# Tuning a helical minibinder against a pyridoxamine 5'-phosphate oxidase family protein

The starting design is a 72-residue minibinder that lays its first two helices against a pyridoxamine 5'-phosphate oxidase family protein.

Target sequence: MTTDELEAYGMERMDDEEIEQFLSMQSMGVLGLPTEDEPYLIPLSYGFDGGSQLYFVYLVGEESRKAELSERSQSASFLVYSAETAFHWRSVVLSGTLRELSEDERESVTDAQTPTWRPKLIEAAGETERTRFWEFSIEDATGIRHDAQPPGYPFYRRPDGDRSE

Starting design: SGENEIEEEEAELIEELIAFMAQNLGDPHAVEVLLRIARKLAERFRNRPAARAVVLRHIAIIERFRDEYRRQ

The binder's Leu13, Leu17, Phe20, Ile37 and Leu41 gather around the target's Leu121, which sits in a helix. The binder's second helix also covers the target's Leu59, on a strand, and passes the loop that follows it. Salt bridges line the edges.

Nothing here is measured: the structures are predictions, and each effect comes from comparing the modelled interfaces. Every step mutates the working design, meaning the best one so far.

## Step 1: H29D/R36Q

In the binder's second helix, His29 rests on the target's Glu63, while Arg36 pairs with the target's Glu127 but lies near its like-charged Arg130.

The modelled interface improves, and this becomes the working design. Asp29 hydrogen-bonds to the backbone of the target's Gly61, Glu62 and Glu63, while Gln36 makes no steady contact. A short carboxylate suits a loop's exposed amides, and dropping the arginine may relieve repulsion, so either mutation could contribute.

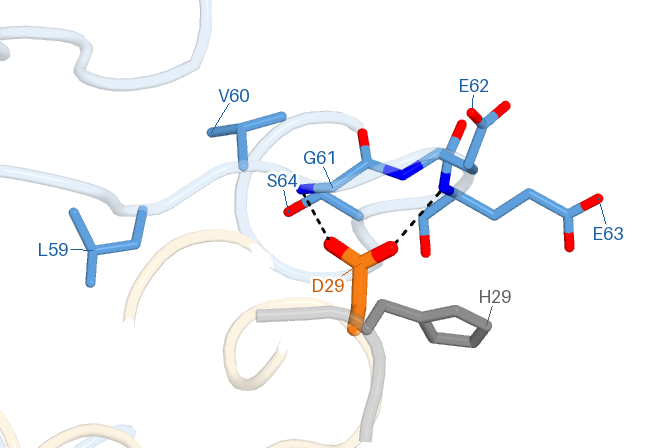
H29D beside the target's Leu59 to Ser64, with the old side chain gray, the new one orange and target residues blue. These views use one predicted model apiece and draw its polar contacts as dashes; a bond that most other predictions lack is treated as absent in the text.

## Step 2: E16Y/F20I

In the first helix, Glu16 touches the target's Arg118 and Lys120 and hydrogen-bonds to its Leu121 backbone. The binder's Phe20 contacts the target's Val57, Leu59, Leu121 and Ile122.

A large predicted loss follows, so both are dropped. Tyr16 lies against the target's Thr116 and Leu121, and Ile20 against its Trp117 and Leu121. The backbone bond from position 16 is gone, which plausibly matters because it helps fix the helix in place.

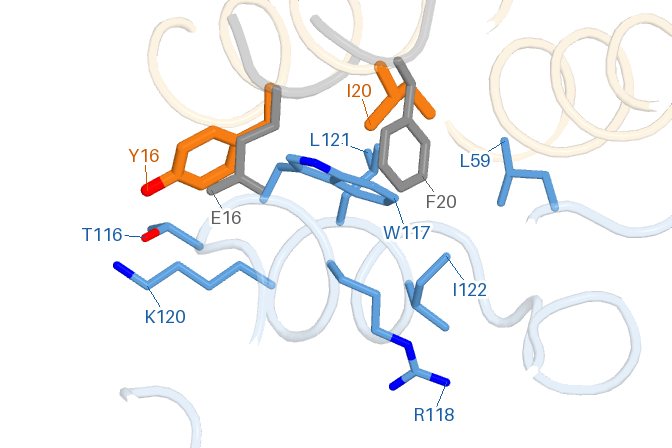
E16Y/F20I near the target's Thr116, Trp117, Arg118 and Leu121.

## Step 3: E9D/Q23D/K40R

The binder's Glu9 has no steady partner, Gln23 touches the target's Leu44 and hydrogen-bonds to its Ser45, and Lys40 rests on its Ala125.

The combination is computed to be unfavorable and is not kept. Asp9 stays free, Asp23 retains the Ser45 side-chain bond, and Arg40 bonds to the target's Glu127 and nearby backbone. Meanwhile, the binder's Leu13 leaves the target's Leu121 and Asp29 leaves its Gly61, which may outweigh the new bonds.

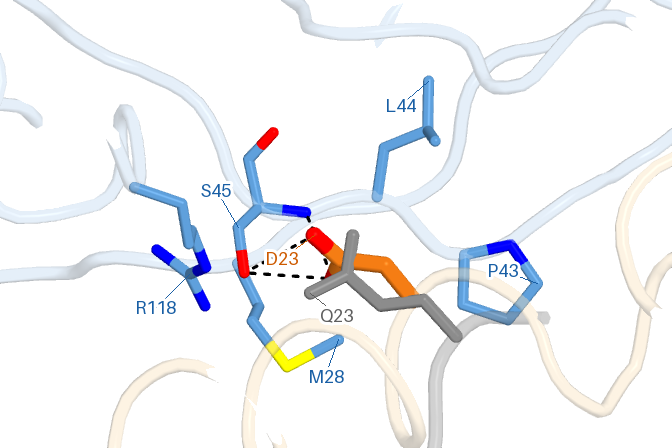
Q23D near the target's Pro43, Leu44 and Ser45.

## Step 4: L34F/K40R/L41F

Along the second helix, Leu34, Lys40 and Leu41 meet the target's Leu59, Ala125 and Leu121, respectively.

These changes are predicted to be very harmful and are discarded. The variant cannot be placed reliably on the target, so there are no new contacts to read. Two added rings might crowd the hydrophobic core, but that is a guess.

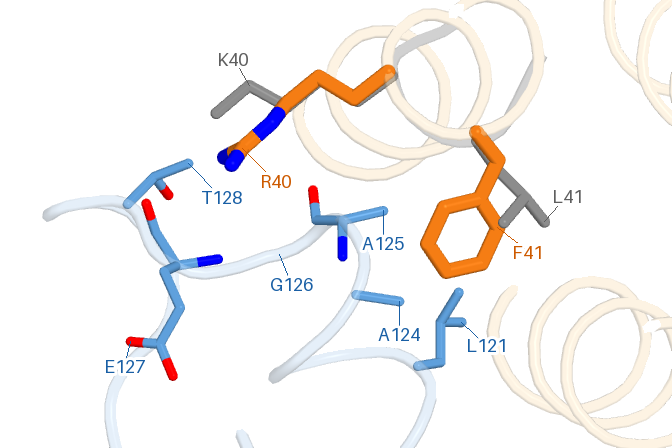
K40R/L41F, laid onto the earlier design's pose, near the target's Leu121, Ala125 and Glu127.

## Step 5: F20L/A22F

The binder's Phe20 spans the target's Val57, Leu59, Leu121 and Ile122, while Ala22 has no steady contact.

The modelled interaction gets stronger, and both mutations join the working design. Leu20 touches only the target's Leu121, but Phe22 reaches its Met28, Pro43 and Leu44. Covering this nonpolar strand surface probably makes up for the reduced packing at position 20, though the two effects are not separated.

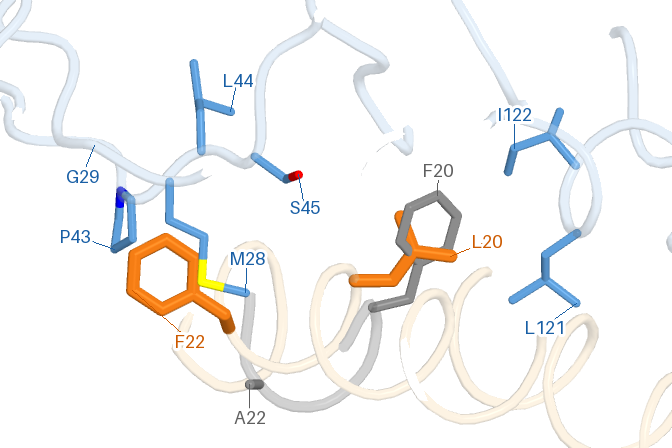
F20L/A22F with the target's Met28, Pro43, Leu44 and Leu121.

## Step 6: L20F/F22A/D29E

This reverses the previous step, where the binder's Leu20 meets the target's Leu121 and Phe22 covers its Met28 patch. It also lengthens Asp29, which holds the target's Gly61 to Glu63 backbone.

The modelled interface deteriorates sharply, so the working design stands. Phe20 regains most of its old contacts, Ala22 hardly reaches the patch, and Glu29 keeps only a main-chain bond to the target's Gly61. The extra methylene probably carries the carboxylate past the loop's amides.

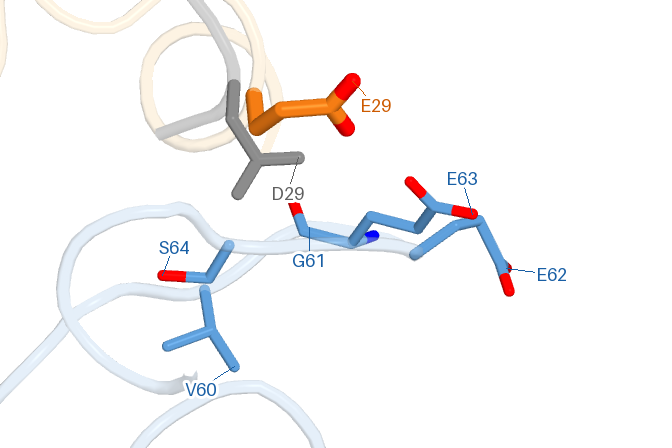
D29E beside the target's Val60 to Ser64.

## Step 7: L13M/I37V

The binder's Leu13 lies on the target's Lys120 and Leu121, and Ile37 bridges its Leu59, Leu121 and Ala125.

Conservative as they look, the swaps bring a large predicted loss and are dropped. Met13 only grazes the target's Leu121, and Val37 no longer reaches its Leu59. Shape seems to count here as well as hydrophobicity.

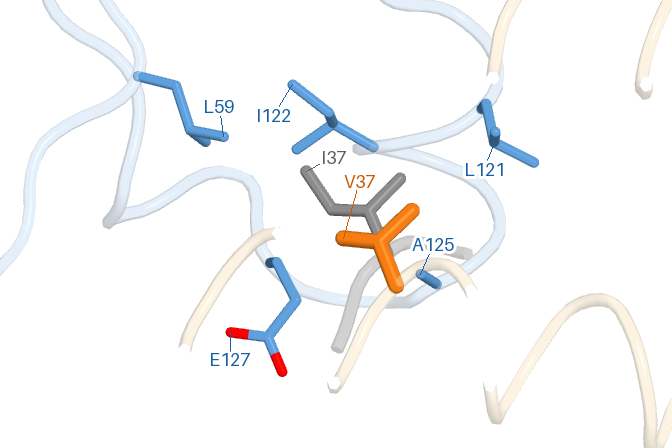
I37V among the target's Leu59, Leu121, Ala125 and Glu127.

## Step 8: L13N/L34I

The binder's Leu13 covers the target's Lys120 and Leu121, while Leu34 touches its Leu59.

This pair is computed to be strongly unfavorable and is not kept. No dependable binding pose emerges, so contacts cannot explain the result. A polar asparagine may suit the hydrophobic spot poorly, and isoleucine branches closer to the backbone than leucine does.

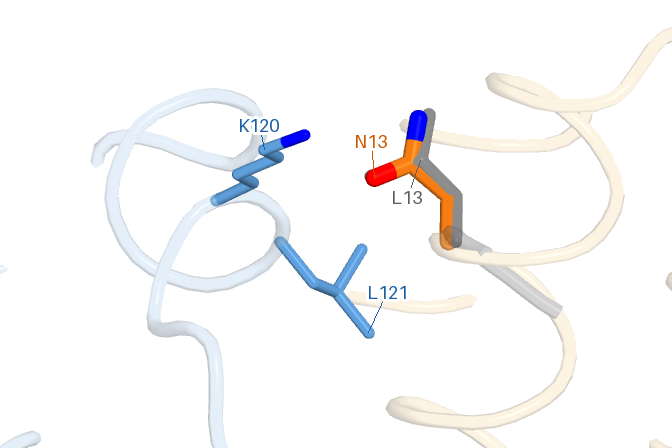
L13N, laid onto the earlier design's pose, beside the target's Lys120 and Leu121.

## Step 9: L13K/Q23S

The binder's Leu13, against the target's Lys120 and Leu121, changes together with Gln23, which touches the target's Pro43 and Leu44 and bonds to its Ser45 and Val57 backbone.

The modelled interaction gets weaker, and the working design is unchanged. Ser23 keeps the Ser45 bond, but Lys13 scarcely meets Leu121, and the binder's Glu12, Glu16 and Leu17 each lose a contact. A positive charge near the target's Lys120 may unsettle this stretch.

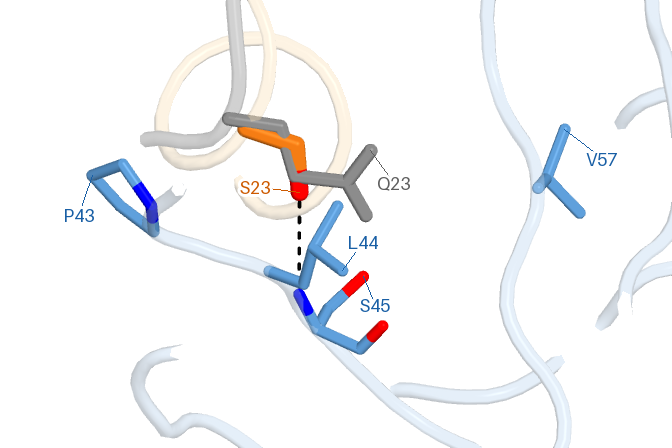
Q23S with the target's Pro43, Leu44, Ser45 and Val57.

## Step 10: Q23L/A30L/R44L

The binder's Gln23 bonds to the target's Ser45 and Val57 backbone, Ala30 sits on its Leu59, and Arg44 brushes its Ala124.

The three leucines are predicted to be very harmful, and none is kept. Leu23 still packs but cannot make the side-chain hydrogen bonds, Leu30 adds the target's Val60, and the binder's Leu44 remains marginal. Phe22 loses part of its patch and Asp27 its salt bridge to the target's Lys66, suggesting that the binder shifts.

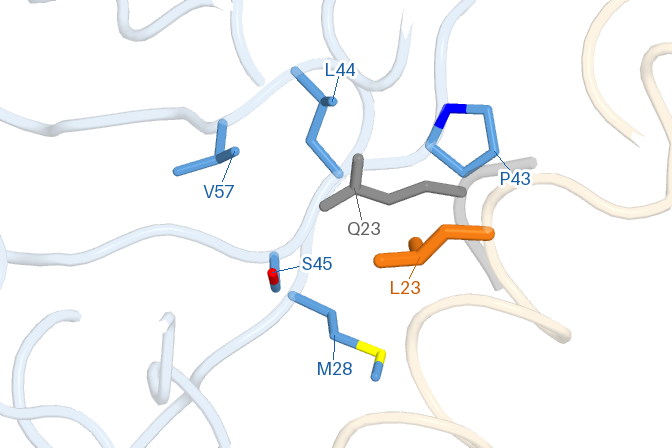
Q23L near the target's Pro43, Leu44, Ser45 and Val57.

## Step 11: L13Y/E16I

The binder's Leu13 and Glu16 both touch the target's Lys120 and Leu121, with Glu16 also bonding to their backbone.

The result is a large predicted loss, and both are set aside. Tyr13 touches only the target's Lys120, and Ile16 only its Trp117. The binder's Leu17 also leaves Leu121. As in step 2, losing the carboxylate probably removes an anchor.

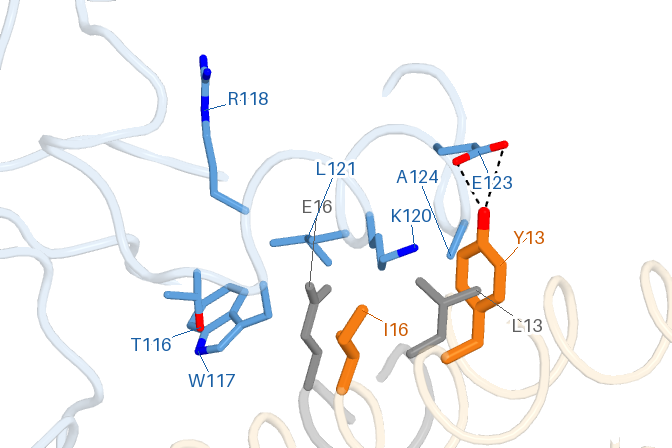
L13Y/E16I near the target's Trp117, Lys120 and Leu121.

## Step 12: F22R/D29H

The binder's Phe22 covers the target's Met28, Pro43 and Leu44, and Asp29 bonds to its Gly61 to Glu63 backbone.

The modelled interface deteriorates greatly, so the earlier residues stay. Arg22 holds only the target's Met28, while His29 leans on the loop without hydrogen bonds. Either the thinner packing or the missing bonds could be responsible.

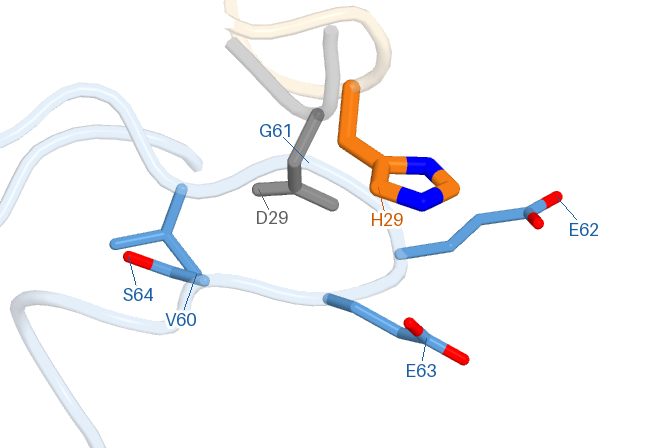
D29H beside the target's Val60 to Ser64.

## Step 13: N24G/D27F

Near the end of the first helix, Asn24 touches the target's Leu59. In the binder's connecting loop, Asp27 pairs with the target's Lys66.

The pair is computed to be highly unfavorable and is dropped. Gly24 all but loses Leu59, and Phe27 trades the salt bridge for the target's Tyr40 and Pro43. The binder's Asp29 also loses bonds to the target's loop, so the turn probably shifts, perhaps helped by glycine's flexibility.

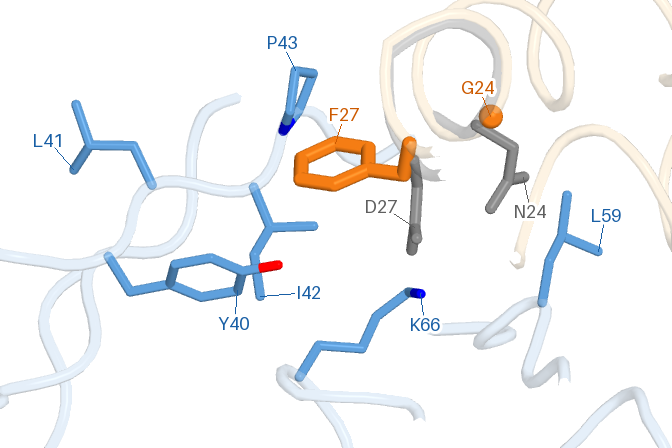
N24G/D27F near the target's Tyr40, Pro43, Leu59 and Lys66.

## Step 14: A19I/Q23D/Q36D

The binder's Ala19 only skims the target's Met28, Ser45 and Thr116. Gln23 bonds to the target's Ser45 and Val57 backbone, and Gln36 hardly reaches its Glu127.

The trio is predicted to be helpful and becomes the working design. Ile19 settles on the target's Met28 and Thr116, Asp23 bonds to both backbone and side chain of its Ser45, and Asp36 pairs with its Arg130. Added packing and complementary charge are plausible causes. Q23D also appears in the unfavorable step 3, so its own effect is unclear.

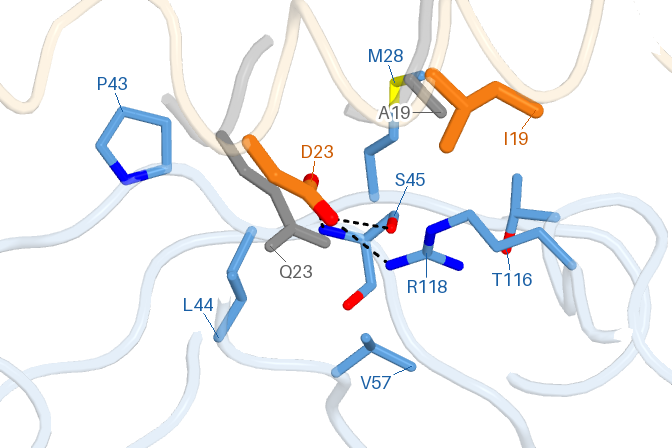
A19I/Q23D with the target's Met28, Leu44, Ser45 and Thr116.

## Step 15: L20T/D29T/L41A

The binder's Leu20 and Leu41 flank the target's Leu121, while Asp29 holds the backbone of its Gly61 loop.

The modelled interaction gets much weaker, and nothing carries forward. Thr20 and Ala41 barely reach Leu121, and Thr29 keeps a main-chain bond to Gly61 but none through its side chain. Both the hydrophobic core and the loop anchor appear to suffer.

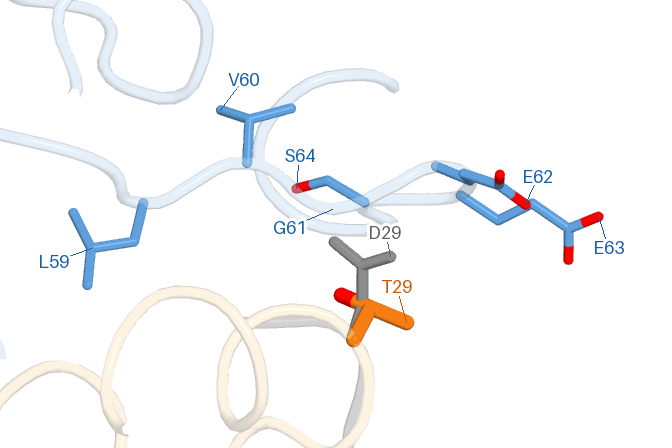
D29T beside the target's Leu59 to Ser64.

## Step 16: E12Q/A30R

The binder's Glu12 forms a salt bridge with the target's Lys120, and Ala30 sits against its Leu59.

These mutations give a large predicted loss and are discarded. Neutral Gln12 gives up the salt bridge. Arg30 bonds to the target's Leu59 backbone, but the binder's Asp27 parts from the target's Lys66, as with the leucine at 30 in step 10. Bulk here may displace the turn.

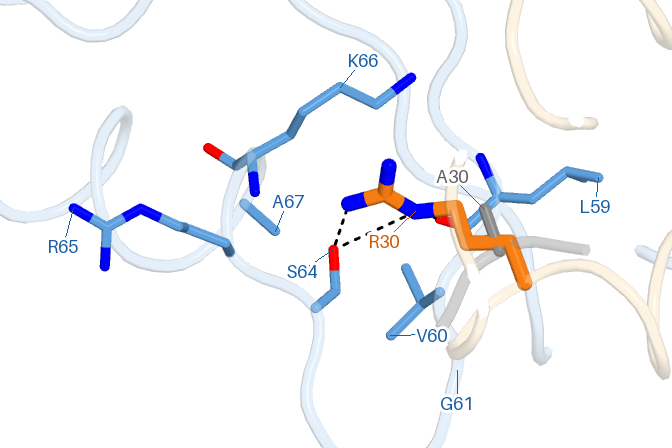
A30R near the target's Leu59, Val60 and Lys66.

## Step 17: D29H/L34K

The binder's Asp29 bonds to the target's Gly61 to Glu63 backbone, and Leu34 rests on its Leu59.

The modelled interface deteriorates markedly, so neither is kept. His29 merely touches the target's Glu63, and Lys34 brings a charge near its Leu59. The binder's Asn24 gains hydrogen bonds, but Phe22 leaves its patch entirely, which suggests a shifted pose.

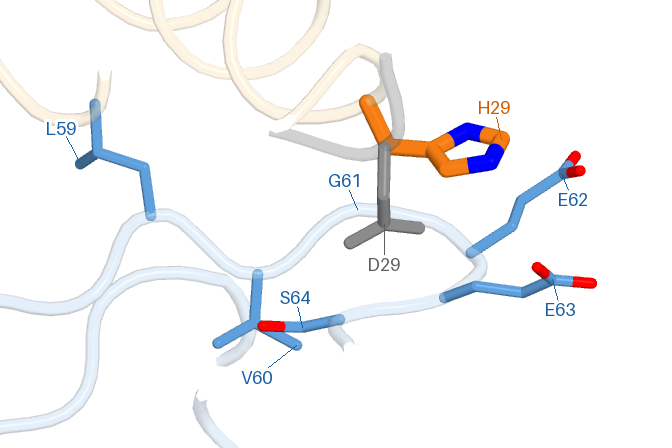
D29H near the target's Gly61, Glu62 and Glu63.

## What this target wants from a binder

The best design comes from step 14 and differs from the start by A19I/F20L/A22F/Q23D/H29D/R36D. Its interface is confidently modelled and predicted to be far better than the starting one.

Final design: SGENEIEEEEAELIEELIILMFDNLGDPDAVEVLLDIARKLAERFRNRPAARAVVLRHIAIIERFRDEYRRQ

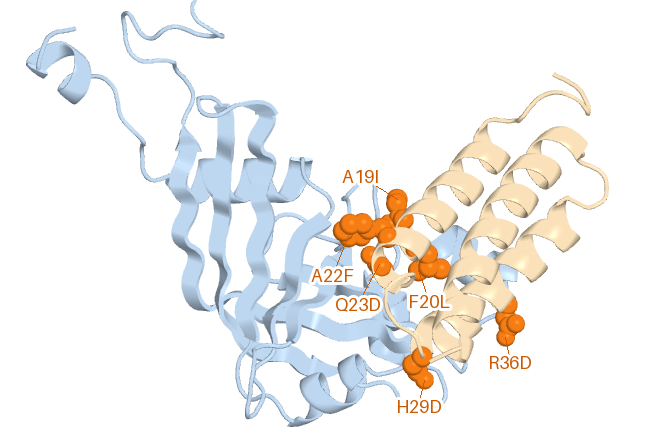
The final complex, with the target pale blue, the binder pale orange and side chains that differ from the start as orange spheres.

The predictions favor a fitted hydrophobic core around the target's Leu121 and Leu59, made by the binder's Leu13, Leu17, Leu20, Leu34, Ile37 and Leu41, with a small Ala30 alongside. They also favor extending the nonpolar surface toward the target's Met28 with Ile19 and Phe22.

Around that core, they favor well-placed carboxylates. The binder's Glu16 holds the target's Leu121 backbone, and Asp29 holds its Gly61 to Glu63 loop, where histidine, glutamate and threonine all lack the side-chain bonds. The binder's Glu12, Asp27 and Asp36 pair with the target's Lys120, Lys66 and Arg130, respectively, and position 23 appears to suit a polar group that can bond to the target's Ser45.

The predictions disfavor shrinking the aliphatic core residues or making them polar, adding bulk at position 30, and trading the acidic anchors for hydrophobic groups. Because every step changes several residues, these preferences are inferred from combinations.